User: A binder for this site on the putative Cu-Zn superoxide dismutase of Autographa californica nuclear polyhedrosis virus must cover strands and loops where hydrophobic side chains lie among polar and charged ones. How can a 72-residue helical minibinder suit both?

Target: MKAICIISGDVHGKIYFQQESANQPLKISGYLLNLPRGLHGFHVHEYGDTSNGCTSAGEHFNPTNEDHGAPDAEIRHVGDLGNIKSAGYNSLTEVNMMDNVMSLYGPHNIIGRSLVVHTDKDDLGLTDHPLSKTTGNSGGRLGCGIIAICK

Starting binder: QHSPVLDMLFEMAMQLLIINMHADEDDNKAKRKIKKTWKKVAKAFYKKMKELGGEEDYAEMLDTVEKIGKLL

Predicted structure:
Amino acid sequence: MKAICIISGDVHGKIYFQQESANQPLKISGYLLNLPRGLHGFHVHEYGDTSNGCTSAGEHFNPTNEDHGAPDAEIRHVGDLGNIKSAGYNSLTEVNMMDNVMSLYGPHNIIGRSLVVHTDKDDLGLTDHPLSKTTGNSGGRLGCGIIAICK
Amino acid sequence: QHSPVLDMLFEMAMQLLIINMHADEDDNKAKRKIKKTWKKVAKAFYKKMKELGGEEDYAEMLDTVEKIGKLL
């Protein structure tokens, strides 16, 4: 199955999702433009709703009711993809990752939800900050898009 | 640090990729027009960069312009 997310806002991107079957890893690949230098939180949010910009996307997609964590942590939101790294405004940010938790099938299905790029680094749930276990202290939302089935 | 002309041409290359992101995947006419326009922009960028003699100062922008072309 294949899905796509066109990210819009202060940043622009095109993110592809590909999964051969429910029992295989989800491949996530694509690119972003206009992302400031550094690490940026990168998460699937619950609602595919851009009616109020990225605010209407809601919180991290968390059907298992767990704390926020790193993508390789046992305890994480289904939507927790950690960070993407930008070399700055003059560079294309390339995305290439695999995930074993989120899916295009079953109860962890991300289709119809949103992908959000954050202003700040995701602390991966590893700090004493009050927001570490909820948002990873990733700050505001630079851009978002709806995850939709594609050809 | 960057020339205004090179900054403008770089922005044009980025805008072409943004336009391509929203283009219908099956609209080959639109995709070919975007790629043709990118070729003109990239040629102008390369020519101006050589004219200014600052190839090292613009290497990151040039790399990005070239990567954009591969995605179009």

Reply: Comparing variants offers clues. All structures and binding effects here are predicted, not measured. Each trial mutates the best binder so far, the parent sequence, and its mutations carry forward only if they improve on it.

User: What happens with Phe10→Tyr and Leu71→Ile?

Reply: The modelled interaction gets weaker. In helix 1, Tyr10 adds a hydrogen bond to the backbone of target Asn90, and in helix 3, Ile71 still meets target Tyr31. However, binder Ile18 and Met21 lose target Leu33, which may outweigh the new bond.

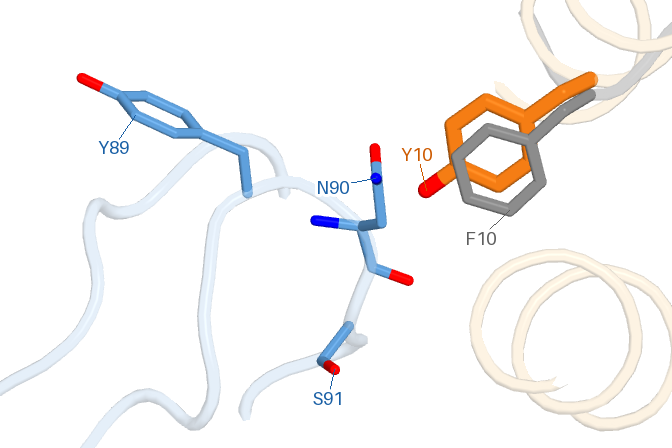
Phe10→Tyr near target Asn90, with the old side chain gray, the new one orange and target residues blue. These views use one predicted model apiece and draw its polar contacts as dashes; the discussion ignores those that don't recur across predictions.

User: And Met21→Ile with His22→Tyr?

Reply: This helix 1 pair strengthens the modelled interaction and enters the parent sequence. Ile21 trades target Leu33 for Lys14 while keeping His12, Gly13 and Tyr31. His22 only grazes target Ile6 and Ser8, whereas Tyr22 rests against both and hydrogen-bonds to target His12 and the Ile7 backbone. Fuller coverage of the strands probably helps, though neither mutation is tested alone.

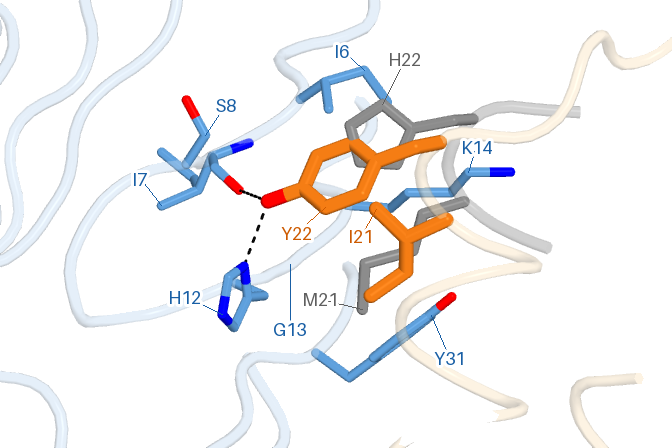
Met21→Ile and His22→Tyr with target Ile6, Ser8, His12 and Tyr31.

User: What about Leu17→Met and Met61→Tyr?

Reply: The modelled interaction is about the same. Met17, in helix 1, keeps target Tyr31 and Leu33 but loses Leu92, while Tyr61, in helix 3, stays against target Asn90. Hydrogen bonds gained by binder Asn20 may offset losses elsewhere.

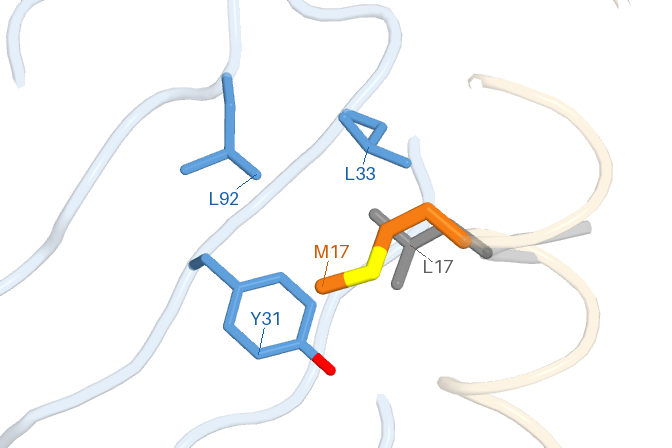
Leu17→Met beside target Tyr31, Leu33 and Leu92.

User: How do Phe10→Ser and Asp26→Tyr fare?

Reply: They weaken the modelled interaction. The small serine loses phenylalanine's contact with target Asn90, and the neutral tyrosine, in a binder loop, gives up aspartate's salt bridge to target Lys151. Either loss could contribute.

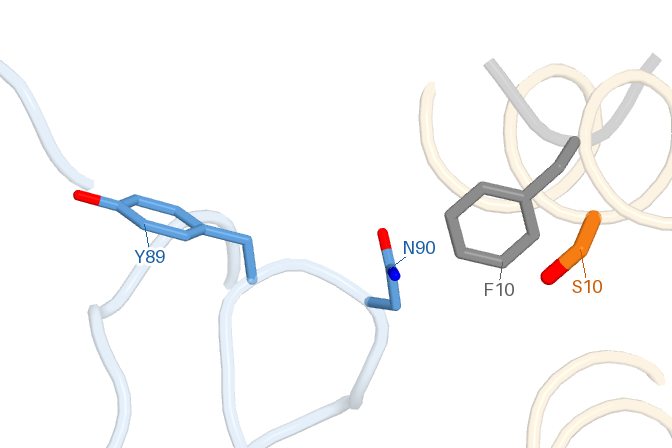
Phe10→Ser near target Tyr89 and Asn90.

User: What if Phe10→Ser comes with Ile21→Gln?

Reply: The modelled interaction becomes far weaker. Ser10 hardly reaches target Asn90. Gln21 hydrogen-bonds to target Tyr31 and the Ile7 and Gly13 backbones, but binder Tyr22 loses its hold on target Ile6 and Ile7. Burying an amide may cost more than its new bonds repay.

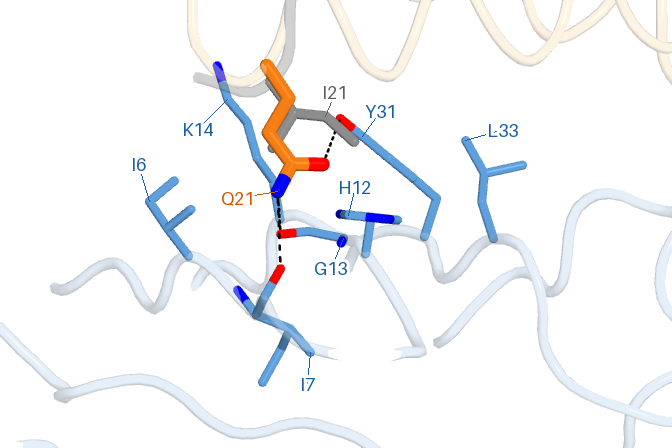
Ile21→Gln among target Ile7, His12, Gly13 and Tyr31.

User: What do Asp26→Gln and Leu71→Tyr do?

Reply: They leave the modelled interaction essentially unchanged. The salt bridge to target Lys151 goes, while Tyr71 extends beyond target Tyr31 to Leu92 and hydrogen-bonds to target Glu94. These changes may cancel, or each may matter little.

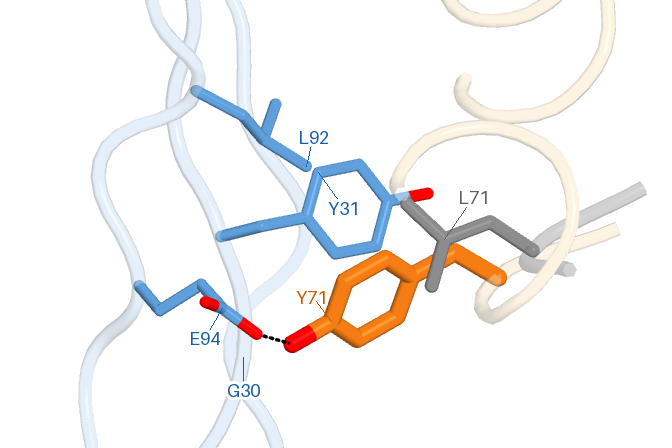
Leu71→Tyr with target Tyr31, Leu92 and Glu94.

User: And Ile19→Met with Tyr22→His?

Reply: The modelled interaction holds level. Position 19, in helix 1, has no lasting target contact either way. His22 loses target Ile6 and Ile7 but keeps Ser8 and the hydrogen bond to His12, so a smaller polar ring seems adequate.

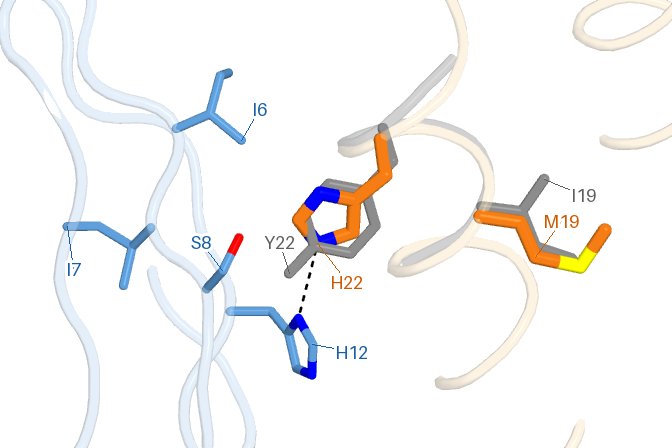
Tyr22→His and Ile19→Met, with target Ile6, Ser8 and His12.

User: How about Tyr22→Phe and Leu71→Met?

Reply: A far weaker modelled interaction results. Phe22 still touches target Ile6 and Ser8 but, lacking the hydroxyl, bonds to neither His12 nor the Ile7 backbone. Met71 retains target Tyr31. The lost hydrogen bonds are the likelier cause, although this trial does not isolate them.

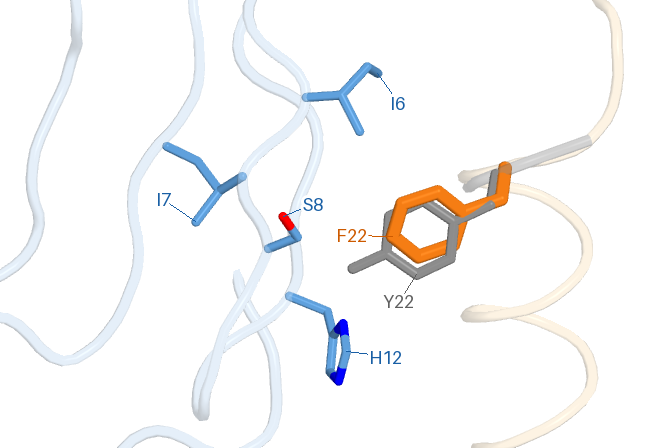
Tyr22→Phe beside target Ile6, Ile7, Ser8 and His12.

User: What comes of Asn20→His and Met61→Gln?

Reply: The modelled interaction gets stronger, and both mutations join the parent sequence. Position 20, in helix 1, only brushes target Lys14 and Tyr31 before and after, and position 61 stays against target Asn90. Glutamine may suit that polar neighbor, but the contacts do not explain the gain.

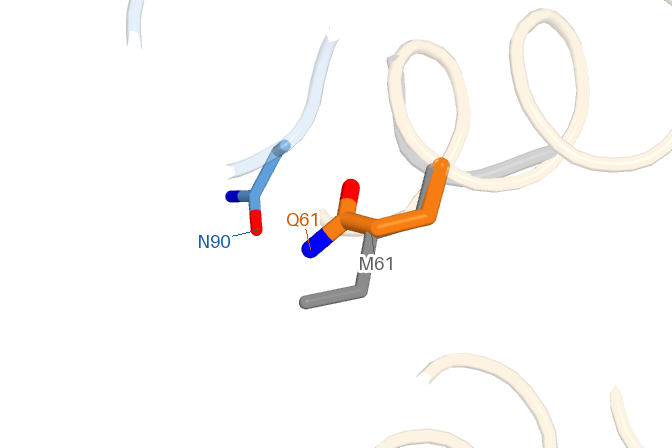
Met61→Gln next to target Asn90.

User: And Met14→Lys with Lys36→Ser?

Reply: There is no clear change in the modelled interaction. Binder Lys14, in helix 1, keeps methionine's contact with target Leu33 and adds hydrogen bonds to target Asn34 and the Tyr89 backbone. Lost contacts elsewhere with target Asn90, Leu92 and Lys151 may offset them. Position 36, in helix 2, stays off the interface.

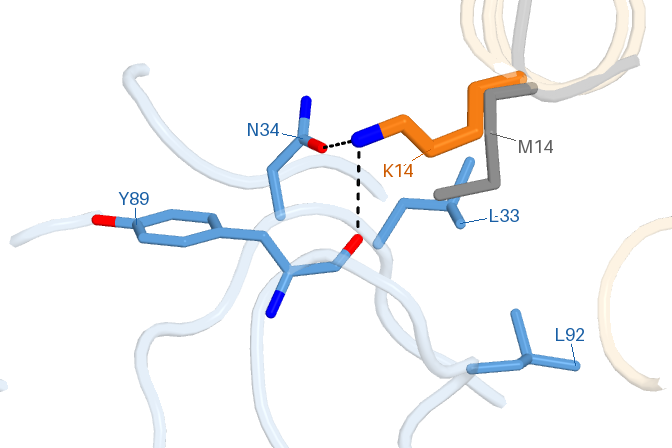
Met14→Lys with target Leu33, Asn34 and Tyr89.

User: What follows from Glu25→Asp and Thr64→Gln?

Reply: The modelled interaction weakens sharply. In the binder loop, Asp25 preserves the salt bridge to target Lys14. In helix 3, Gln64 abandons threonine's hydrogen bond to the backbone of target Asn90 for one to Leu92. The compact threonine may fit this target loop better, though shortening the acid could also hurt.

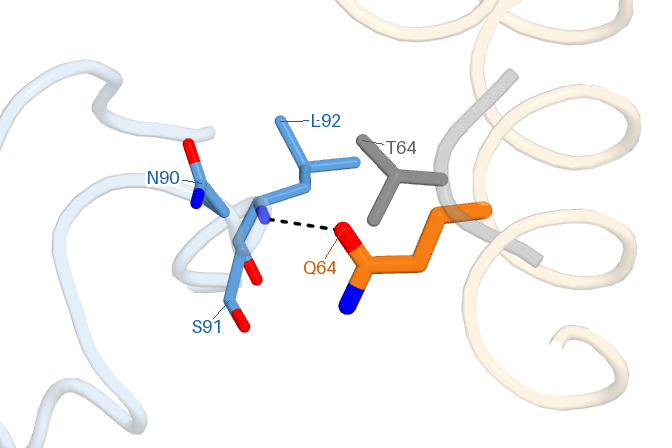
Thr64→Gln against target Asn90, Ser91 and Leu92.

User: How do Ile18→Ser and Ile21→Val compare?

Reply: The modelled interaction is weaker. Ser18, in helix 1, replaces nonpolar contact with target His12 and Leu33 by a hydrogen bond to His12. Val21 no longer reaches target His12 or Lys14, and binder Tyr22 loses its hydrogen bonds. The smaller side chains probably cover the strands too thinly.

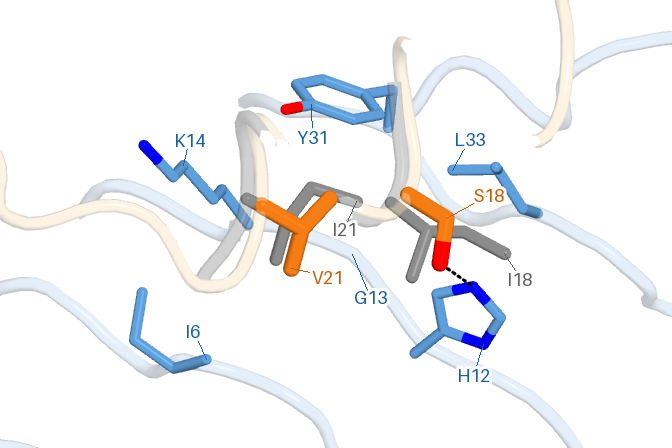
Ile21→Val and Ile18→Ser near target His12, Gly13, Tyr31 and Leu33.

User: What about Tyr22→His with Gln61→Pro?

Reply: Together they weaken the modelled interaction. His22 retains only its hydrogen bond to target His12, while Pro61 still meets target Asn90. Since histidine is tolerated in an earlier trial, proline disturbing helix 3 is a plausible cause.

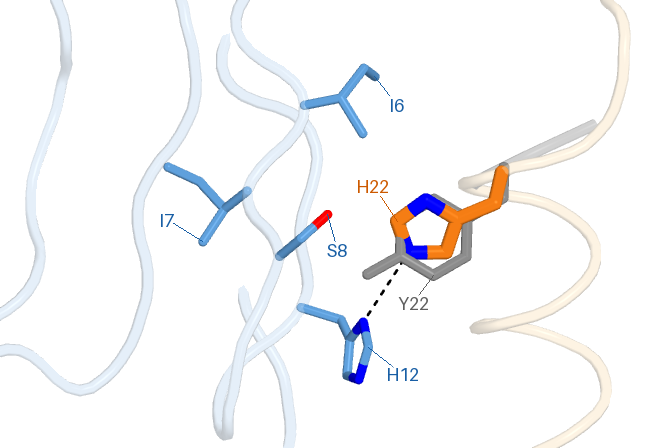
Tyr22→His near target Ile6, Ser8 and His12.

User: And Ile21→Met with Ala23→Thr?

Reply: The modelled interaction gets much weaker. Met21 swaps target Lys14 for Leu33, while binder Met14 loses target Leu33, binder Leu17 loses target Leu92, and binder Tyr22 loses its bond to target Ile7. Loop position 23 makes no stable target contact either way, which suggests that branched isoleucine at 21 seats the helix better.

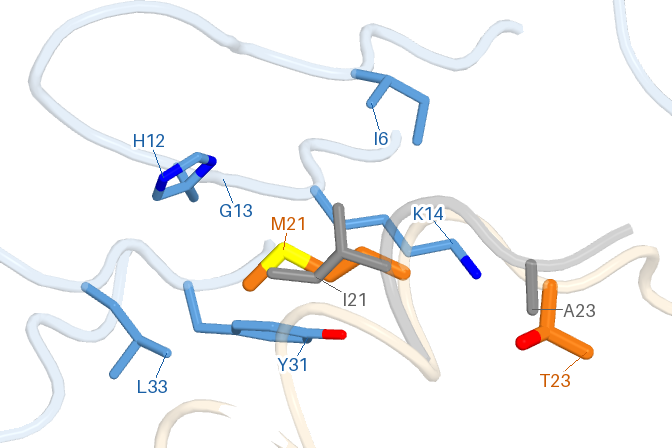
Ile21→Met and Ala23→Thr, with target His12, Lys14, Tyr31 and Leu33.

User: What happens with Tyr22→His and Asp26→Gly?

Reply: The modelled interaction stays much as it is. His22 again keeps target Ser8 and the bond to His12. Gly26 cannot form the salt bridge to target Lys151, which therefore looks dispensable.

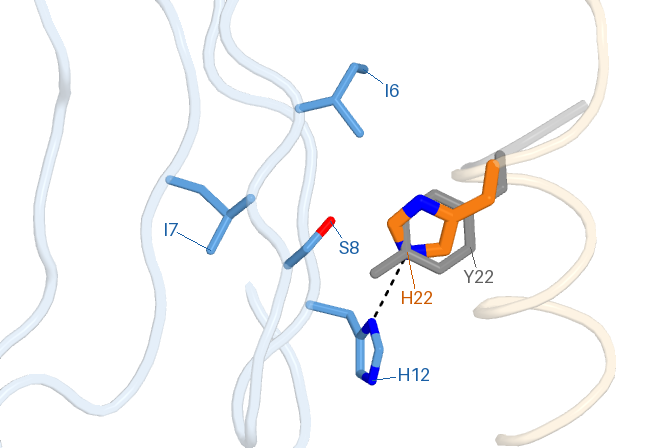
Tyr22→His with target Ile7, Ser8 and His12.

User: How do Met14→Trp and Leu17→Tyr fare?

Reply: They make the modelled interaction far weaker. Trp14 spreads from target Leu33 across the loop from Tyr89 to Leu92, but Tyr17 loses target Tyr31, and binder Ile21 loses target His12 and Tyr31. The bulky rings may lift helix 1 away from the strands.

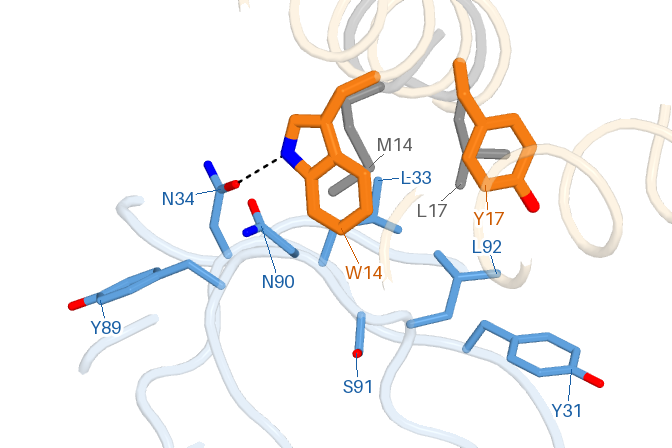
Met14→Trp and Leu17→Tyr among target Tyr31, Leu33, Tyr89 and Leu92.

User: And Met14→Lys with Gly54→Leu?

Reply: The modelled interaction gets slightly stronger, so both carry forward. Binder Lys14 again lies against target Leu33 and adds bonds to target Asn34 and the Tyr89 backbone, with the same losses elsewhere. Position 54 stays off the interface. Leucine may steady helix 3 better than glycine, but the contacts do not explain why this pairing helps.

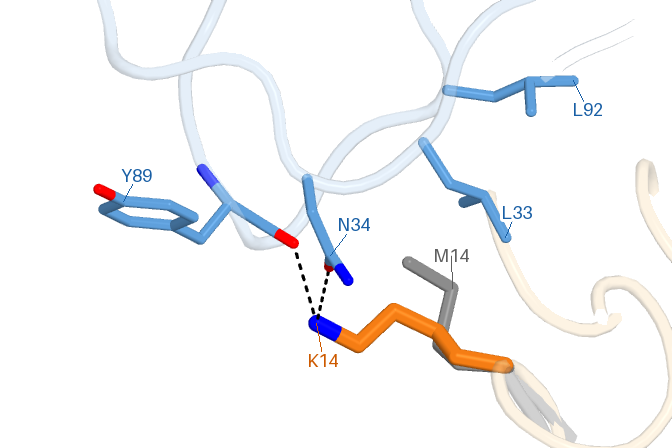
Met14→Lys beside target Leu33, Asn34 and Tyr89.

User: Which design ranks highest overall?

Reply: The one carrying Met14→Lys, Asn20→His, Met21→Ile, His22→Tyr, Gly54→Leu and Met61→Gln. Its modelled interaction is far stronger than the starting binder's, and its interface is predicted with confidence.

Final binder: QHSPVLDMLFEMAKQLLIIHIYADEDDNKAKRKIKKTWKKVAKAFYKKMKELGLEEDYAEQLDTVEKIGKLL

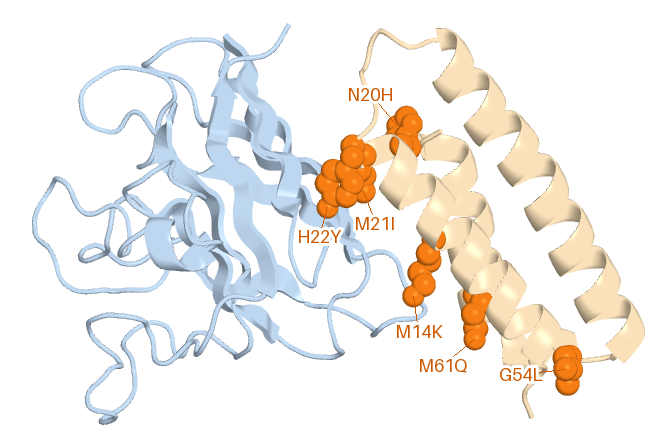
The final complex, with the target pale blue, the binder pale orange and side chains that differ from the start as orange spheres.

User: So what does this target want from a binder?

Reply: The mutations come in pairs, so preferences at single positions are inferred. The predictions favor medium-sized aliphatic side chains, binder Leu17, Ile18 and Ile21, over the patch formed by target His12, Tyr31 and Leu33. Beside them, position 22 suits a ring that hydrogen-bonds to target His12, either tyrosine or histidine.

At the target loop around Asn90, they favor binder Phe10, Gln61 and a compact, backbone-bonding Thr64, with lysine acceptable at binder position 14. Salt bridges link binder Glu25 to target Lys14 and binder Lys67 to target Glu94, though neither is shown to be essential.

The predictions argue against paired bulky rings at binder positions 14 and 17, shrinking 18 and 21 together, glutamine or methionine at 21, phenylalanine at 22, serine at 10, proline at 61 and glutamine at 64. Extra hydrogen bonds seem a poor trade when they disturb the close fit over the strands.